Client: Which surface of the target does this nanobody cover?

Consultant: It lies mostly across the beta strands of a DUF4625 domain-containing protein from the Chryseobacterium group, a surface mixing aromatic, aliphatic and charged side chains. All structures and binding outcomes here are computed, not measured.

Client: The target sequence is: MKGFIKISFAVLGLVFLQSCNNDAYEITGVQARKIDSVIIDQDTMTIFNMQPIKVFSTYNKECEGFYGVDYIPQDSTRTVVNYAYKNNQTCQEGTYRAFNLIRFEPQKKGTYYFKFWQGKNASGENIWLEKQIVVE

The starting nanobody, numbered sequentially rather than by an antibody scheme, is: EVQLVESGGGVVQPGGSLRLSCAASGFFFLNFSMSWVRQAPGKGPEWVSSIIVSIGLSMYADSVKGRFTISRDNSKNTLYLQMNSLRPEDTALYYCAKDGQEDYWDIRSSQGTLVTVSS

Modelled complex:
Amino acid sequence: MKGFIKISFAVLGLVFLQSCNNDAYEITGVQARKIDSVIIDQDTMTIFNMQPIKVFSTYNKECEGFYGVDYIPQDSTRTVVNYAYKNNQTCQEGTYRAFNLIRFEPQKKGTYYFKFWQGKNASGENIWLEKQIVVE
Amino acid sequence: EVQLVESGGGVVQPGGSLRLSCAASGFFFLNFSMSWVRQAPGKGPEWVSSIIVSIGLSMYADSVKGRFTISRDNSKNTLYLQMNSLRPEDTALYYCAKDGQEDYWDIRSSQGTLVTVSS
Repeated sequence: MKGFIKISFAVLGLVFLQSCNNDAYEITGVQARKIDSVIIDQDTMTIFNMQPIKVFSTYNKECEGFYGVDYIPQDSTRTVVNYAYKNNQTCQEGTYRAFNLIRFEPQKKGTYYFKFWQGKNASGENIWLEKQIVVE
Repeated sequence: EVQLVESGGGVVQPGGSLRLSCAASGFFFLNFSMSWVRQAPGKGPEWVSSIIVSIGLSMYADSVKGRFTISRDNSKNTLYLQMNSLRPEDTALYYCAKDGQEDYWDIRSSQGTLVTVSS
């Protein structure tokens, strides 16, 4: 009876017990995380082919990691934003760099304009890393 | 699990206004972008607008810029689309969506709300 609880009422305000040690799974927040850099293997590609794009961000050890990505296609523009989770553990000193993949599989010929979010400047304006891929 | 429920559609004359709502569930879901997509009869899905609240960005298709406004009320977990100066070509089934994939949007998880603009 003790070990089959998934977590549901752990939400009763606390998760416990049993040693049931689901603590490492408790995400306490999700925030946009700036993209440090990207790797695009092919600046020119054939329509209907796919290339993965590596998207790199930096996370605090033991307490953060990649949570997800927004990939918003709009005509020839692709807007990309990474997200990091924070969990309920104490961060270890230091950071680690990791990448996630997005898939680019164009259905129309032309030049595509990618905007990768790199945080905000001191004025609160978004900073973008801009890349192009030509699809023939 | 994410659930999306659209409402606020109806029949309106050209030049009229409607406000669509999308009730969403999932705490961390609302930290990501959300989008409005529409599908006119006999056509594929068309992206209308997206909002990324976490970075303060709203985006619009050229065909709706200046007429439509996307917004979100976090206290109600609700996405809105204010549609002004409606035209017959805005007639479509409107969906809210979380993810897009190139020129495809996965709208199968939502019911949509019908907007008809006619005299």

What's the verdict on I to P at position 55?

Consultant: Very unfavourable, with far weaker predicted binding. The binder's I55 rests against target V81, W117 and W128, while its backbone hydrogen-bonds to K120 and N126. With proline, no reliable pose emerges. Proline lacks an amide hydrogen and restricts the backbone, so it may disrupt both the bonding and the packing.

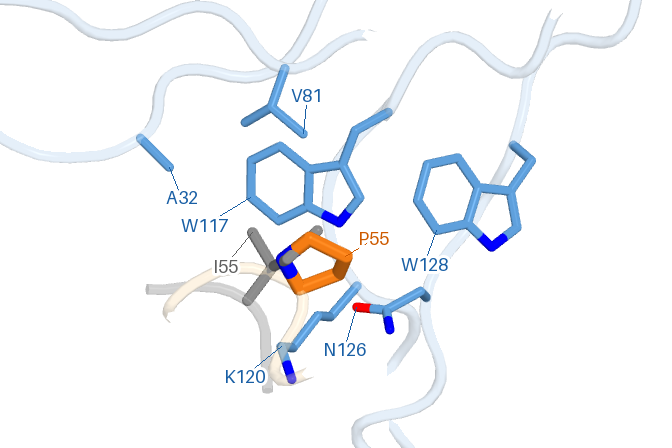
I to P at position 55, with the old side chain gray, the new one orange and target residues, including V81, W117 and W128, blue. Each close-up shows one of several predicted models, with close polar atoms joined by dashes; the text follows the consensus of the predictions, so the two can differ.

Client: In the model, does D to Q at position 103 tighten or loosen the complex?

Consultant: Neither; the modelled complex is about as tight. In this design, binder D103 only grazes target Q107 and K108, and glutamine finds no lasting partner, so there seems little to lose. Binder F28 also slips off target Y67. The starting design remains the current lead.

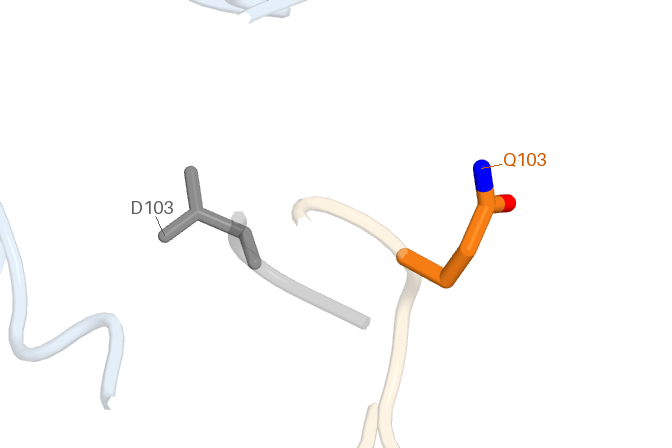
D to Q at position 103, with the old binder laid onto the new pose.

Client: After L to T at position 57, how well does this binder bind?

Consultant: Probably less well than before. Binder L57 leans on target W128, whereas threonine only brushes N126. A shorter, more polar side chain presumably covers the tryptophan poorly, and added packing between binder E102 and target R78 doesn't make up the difference.

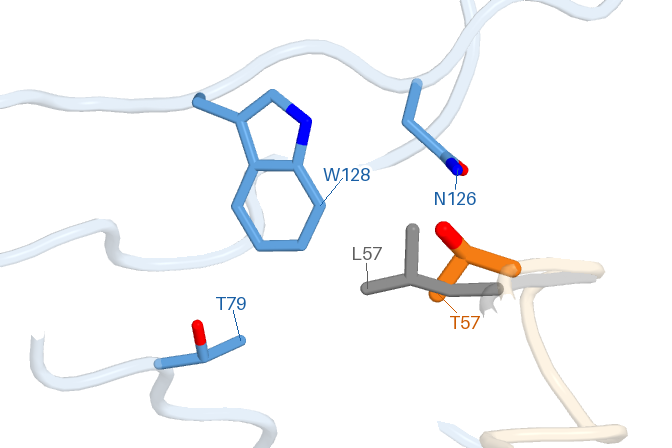
L to T at position 57, with target T79, N126 and W128.

Client: Can the variant with F to I at position 28 out-bind the current lead?

Consultant: No, it is predicted to tie. Binder F28 lies against target I27, G29, V30 and Y67, while isoleucine keeps no consistent contact. Binder S33 also stops packing against target D70. That suggests the ring contributes less than its contacts imply.

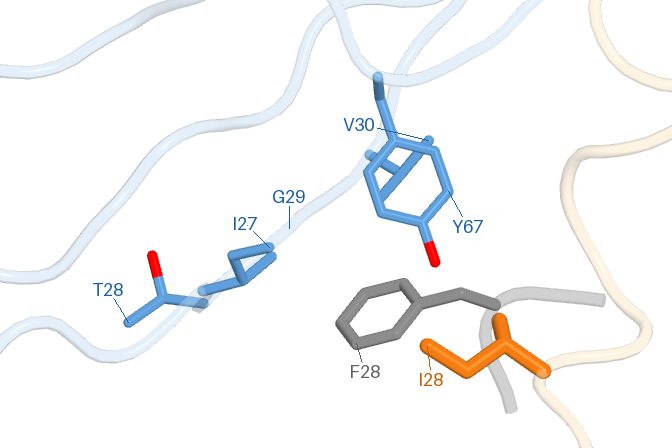
F to I at position 28, with target I27, G29, V30 and Y67.

Client: What's the verdict on F to L at position 28 together with I to T at position 52?

Consultant: Strongly unfavourable, with much weaker binding expected. Binder F28 covers the patch around target Y67 and binder I52 meets target I72, but the double variant has no dependable placement. Since position 28 tolerates isoleucine, I suspect the loss of hydrophobic contact at 52, though neither mutation is tested alone.

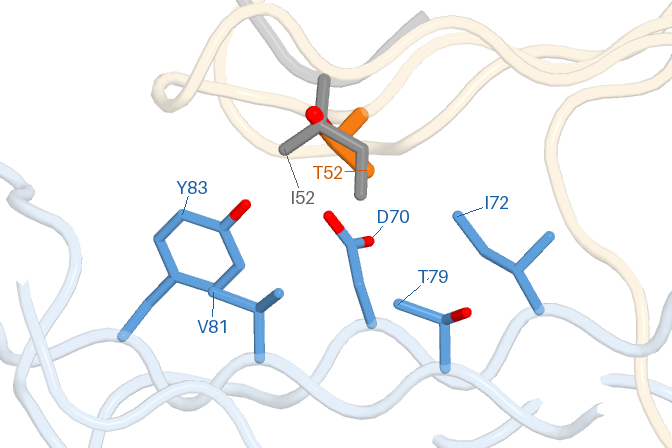
I to T at position 52, with target D70, I72, V81 and Y83.

Client: Does Q to S at position 101 tighten or loosen the modelled complex?

Consultant: It tightens the modelled complex, and this variant becomes the current lead. The binder's glutamine skims target P73 and R103, and serine skims Y71 and R103. Such faint contacts don't explain the gain.

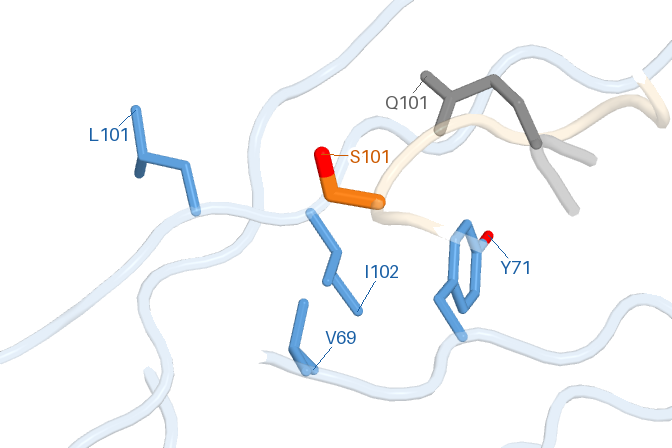
Q to S at position 101, with target V69, Y71 and I102, and the old binder laid onto the new pose.

Client: With S101 carried forward, how well does it bind after I to D at position 55?

Consultant: Probably far less well than before. In the current lead, I55 nestles among target V81, W117, N126 and W128; with aspartate, the model cannot place the binder confidently. Burying a charge among largely nonpolar groups is costly, which may be the reason.

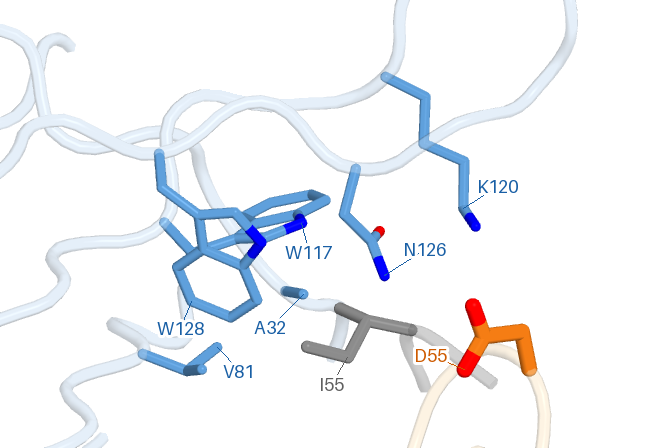
I to D at position 55, laid onto the earlier design's pose, with target V81, W117 and W128.

Client: Can the variant with M to Y at position 59 out-bind the current lead?

Consultant: No, it falls far short in the prediction. Binder M59 fits against target I72 and Q74. Tyrosine keeps Q74 and hydrogen-bonds to T79, but leaves I72. The pose moves, separating binder S50 from target I72 and breaking the backbone bond from binder I55 to target K120. The rigid ring apparently cannot fit as flexible methionine does.

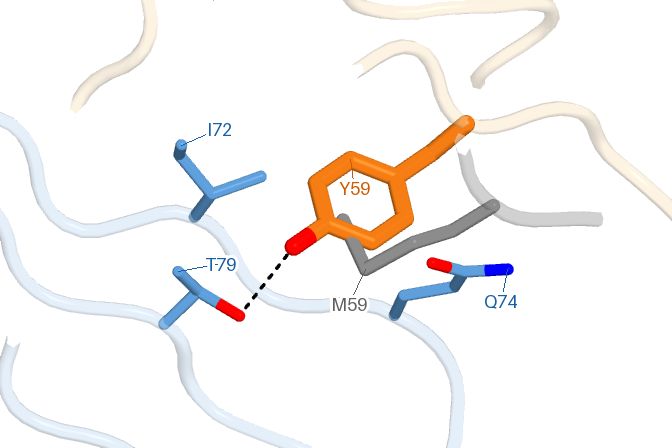
M to Y at position 59, with target I72, Q74 and T79.

Client: What's the verdict on S to I at position 101?

Consultant: Unfavourable, with weaker computed binding. Binder S101 lightly touches target Y71 and R103, and isoleucine holds no steady contact. That small difference explains little, though a branched, nonpolar residue might suit this loop's shape poorly.

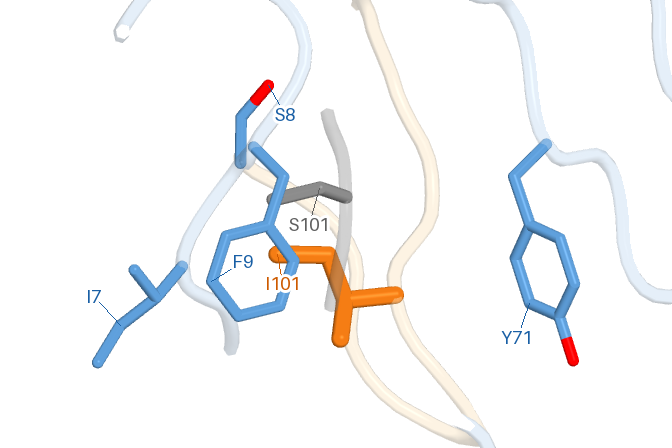
S to I at position 101, with target I7, S8, F9 and Y71, and the old binder laid onto the new pose.

Client: Do D to N at position 99 and D to T at position 103 together tighten or loosen the complex?

Consultant: Neither; modelled binding is about unchanged. Binder D99 sits near the like-charged target D70, while neutral asparagine just grazes V69, D70 and Y71. In the current lead, binder D103 occupies the site that E102 holds in the starting design: it hydrogen-bonds to target Y71 and the E105 backbone, contacts F104 and forms a salt bridge with R78. Threonine trades all that for packing against Q107, the pose shifts, and binder F28 picks up target T28. Relieved repulsion might offset the lost bonds, but this round cannot separate the effects. Neither mutation is kept.

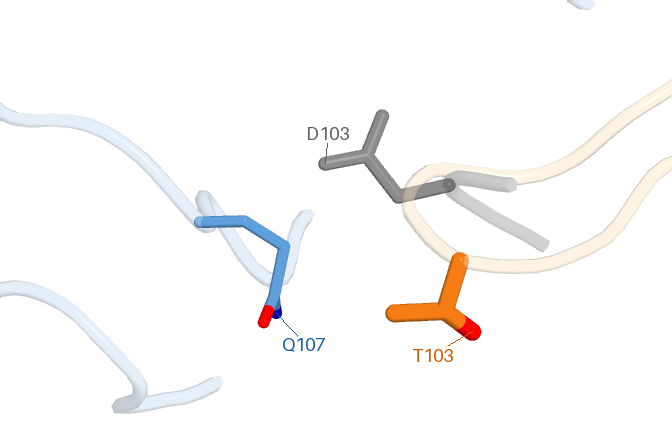
D to T at position 103, with target Q107, and the old binder laid onto the new pose.

Client: After I to N at position 55, how well does this binder bind?

Consultant: Probably much less well than before. Isoleucine's fit against target V81, W117 and W128 gives way to an uncertain pose. Asparagine is neutral, so charge alone cannot explain the pattern here. Proline, aspartate and asparagine all remove isoleucine's branched hydrocarbon side chain, the likeliest shared cause.

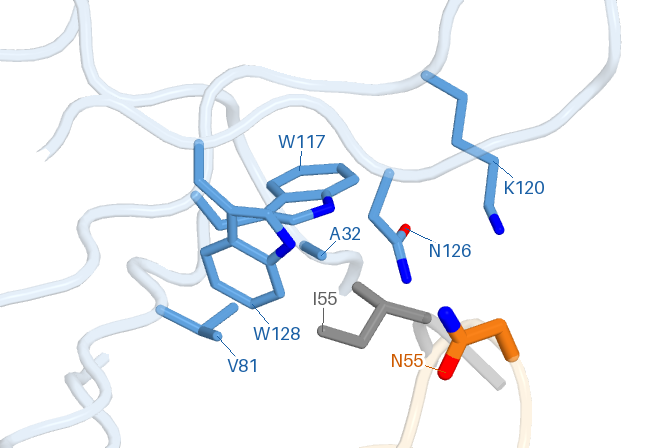
I to N at position 55, laid onto the earlier design's pose, with target V81, W117 and W128.

Client: Can the variant with S to G at position 54 out-bind the current lead?

Consultant: No, it is expected to fall short. Binder S54 hydrogen-bonds to target Y83, whereas glycine has no hydroxyl and scarcely reaches A32. The lost bond is a plausible cause, perhaps along with a floppier backbone beside binder I55.

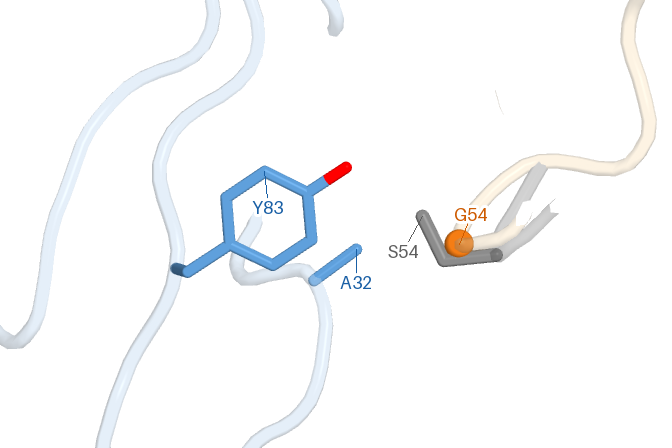
S to G at position 54, with target A32 and Y83.

Client: What's the verdict on S to I at position 50?

Consultant: Very unfavourable, with far weaker predicted binding. Both residues contact target I72, but with isoleucine the binder shifts. Its N31 and S33 lose backbone hydrogen bonds to target Y83 and D70 respectively, and its F32 leaves target G68, although its F28 gains target T28. The extra bulk seems to lever the binder out of position.

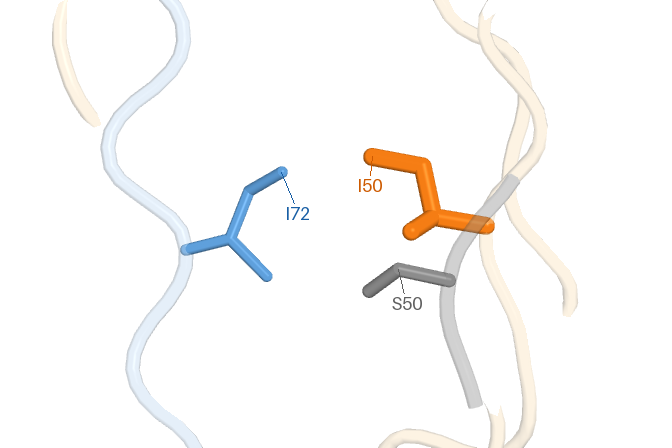
S to I at position 50, with target I72.

Client: In the model, does S to R at position 101 tighten or loosen the complex?

Consultant: Neither; computed binding is about the same, so serine stays. Its glancing contacts with target Y71 and R103 become an equally faint one with P73. Since bulky arginine is tolerated, size alone doesn't seem to govern this position.

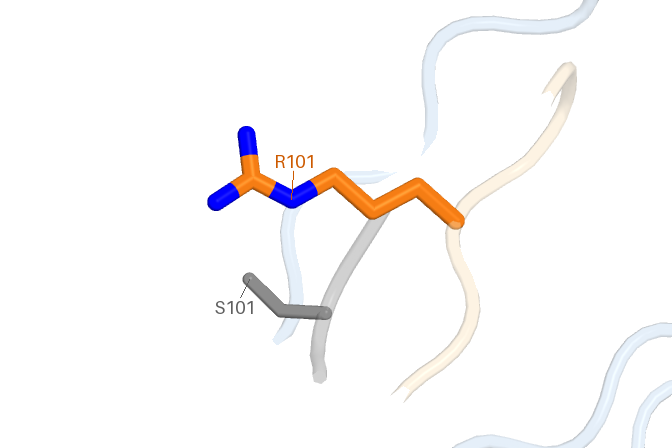
S to R at position 101, with the old binder laid onto the new pose.

Client: After F to D at position 28, how well does this binder bind?

Consultant: Probably better than before, making this the current lead. The ring's packing against target I27, G29, V30 and Y67 is replaced by a hydrogen bond to Y67. Binder D99 also gains contact with target I72, and binder D103 forms a backbone-to-backbone hydrogen bond with target R103. Since isoleucine only ties, the benefit may come from these new interactions rather than simply from removing the ring.

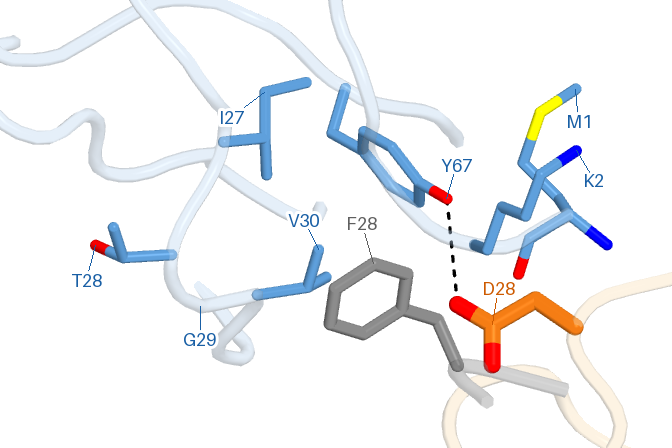
F to D at position 28, with target K2, I27, V30 and Y67.

Client: With D28 carried forward, can a variant with S to N at position 101 and E to G at position 102 out-bind the current lead?

Consultant: Yes, it is predicted to, and both mutations are kept. Beforehand, binder S101 rests on target I102 and pairs backbones with R103, while binder E102 forms a salt bridge with R103. Afterwards, N101 only brushes target Y71 and I102, and G102 brushes Y71 and P73. Backbone bonds from binder G100 and D103 to target Y71 and R103 also go, as does packing between binder S33 and target D70. These losses don't explain the improvement. Glycine might relax the loop, but neither mutation can be credited alone.

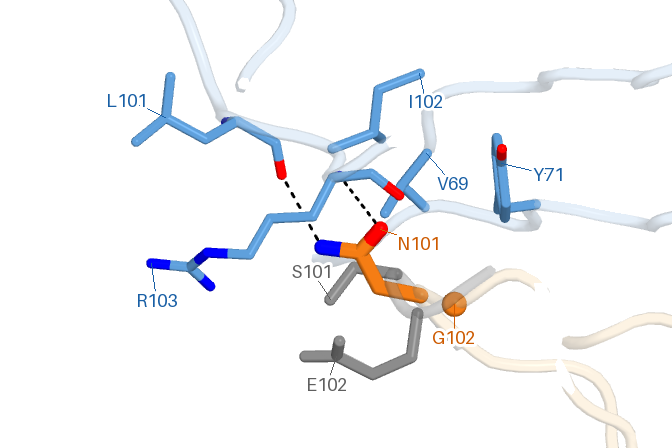
S to N at position 101 and E to G at position 102, with target Y71, I102 and R103.

Client: Which design ranks highest overall?

Consultant: The one with F to D at position 28, Q to N at position 101 and E to G at position 102. It has a confidently modelled interface and is predicted to bind far better than the start. Its sequence is: EVQLVESGGGVVQPGGSLRLSCAASGFDFLNFSMSWVRQAPGKGPEWVSSIIVSIGLSMYADSVKGRFTISRDNSKNTLYLQMNSLRPEDTALYYCAKDGNGDYWDIRSSQGTLVTVSS

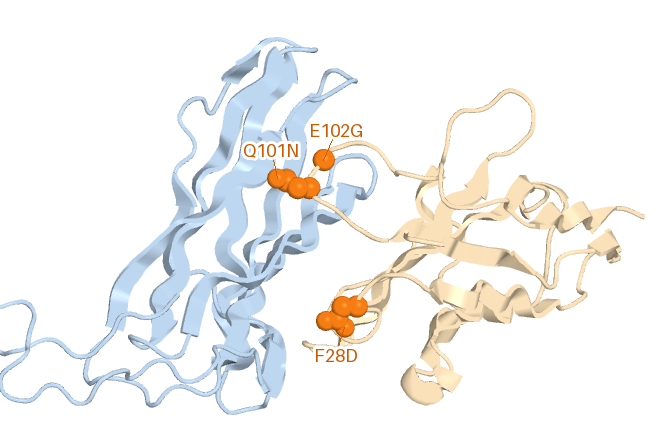
The whole final complex, with the target pale blue, the binder pale orange and side chains that differ from the start as orange spheres.

Client: So what does this target want from a binder?

Consultant: The predictions favour hydrophobic side chains on the patch formed by target V81, W117 and W128, above all the binder's I55, supported by L57. Around target I72 and Q74, they favour a small residue at binder position 50, flexible methionine at 59 and probably isoleucine at 52. Binder S54 supplies a hydroxyl for target Y83. The binder's F32, S33, W47 and W105 also line the interface, though no round tests them, and its D103 bonds to target Y71 and R78 without being shown to be essential.

Aspartate is favoured at binder position 28, although its bond to target Y67 is not among the final contacts, and asparagine with glycine is favoured at 101 and 102. The predictions argue against proline or polar residues at 55, threonine at 57, glycine at 54, isoleucine at 101, and added bulk at 50 or 59.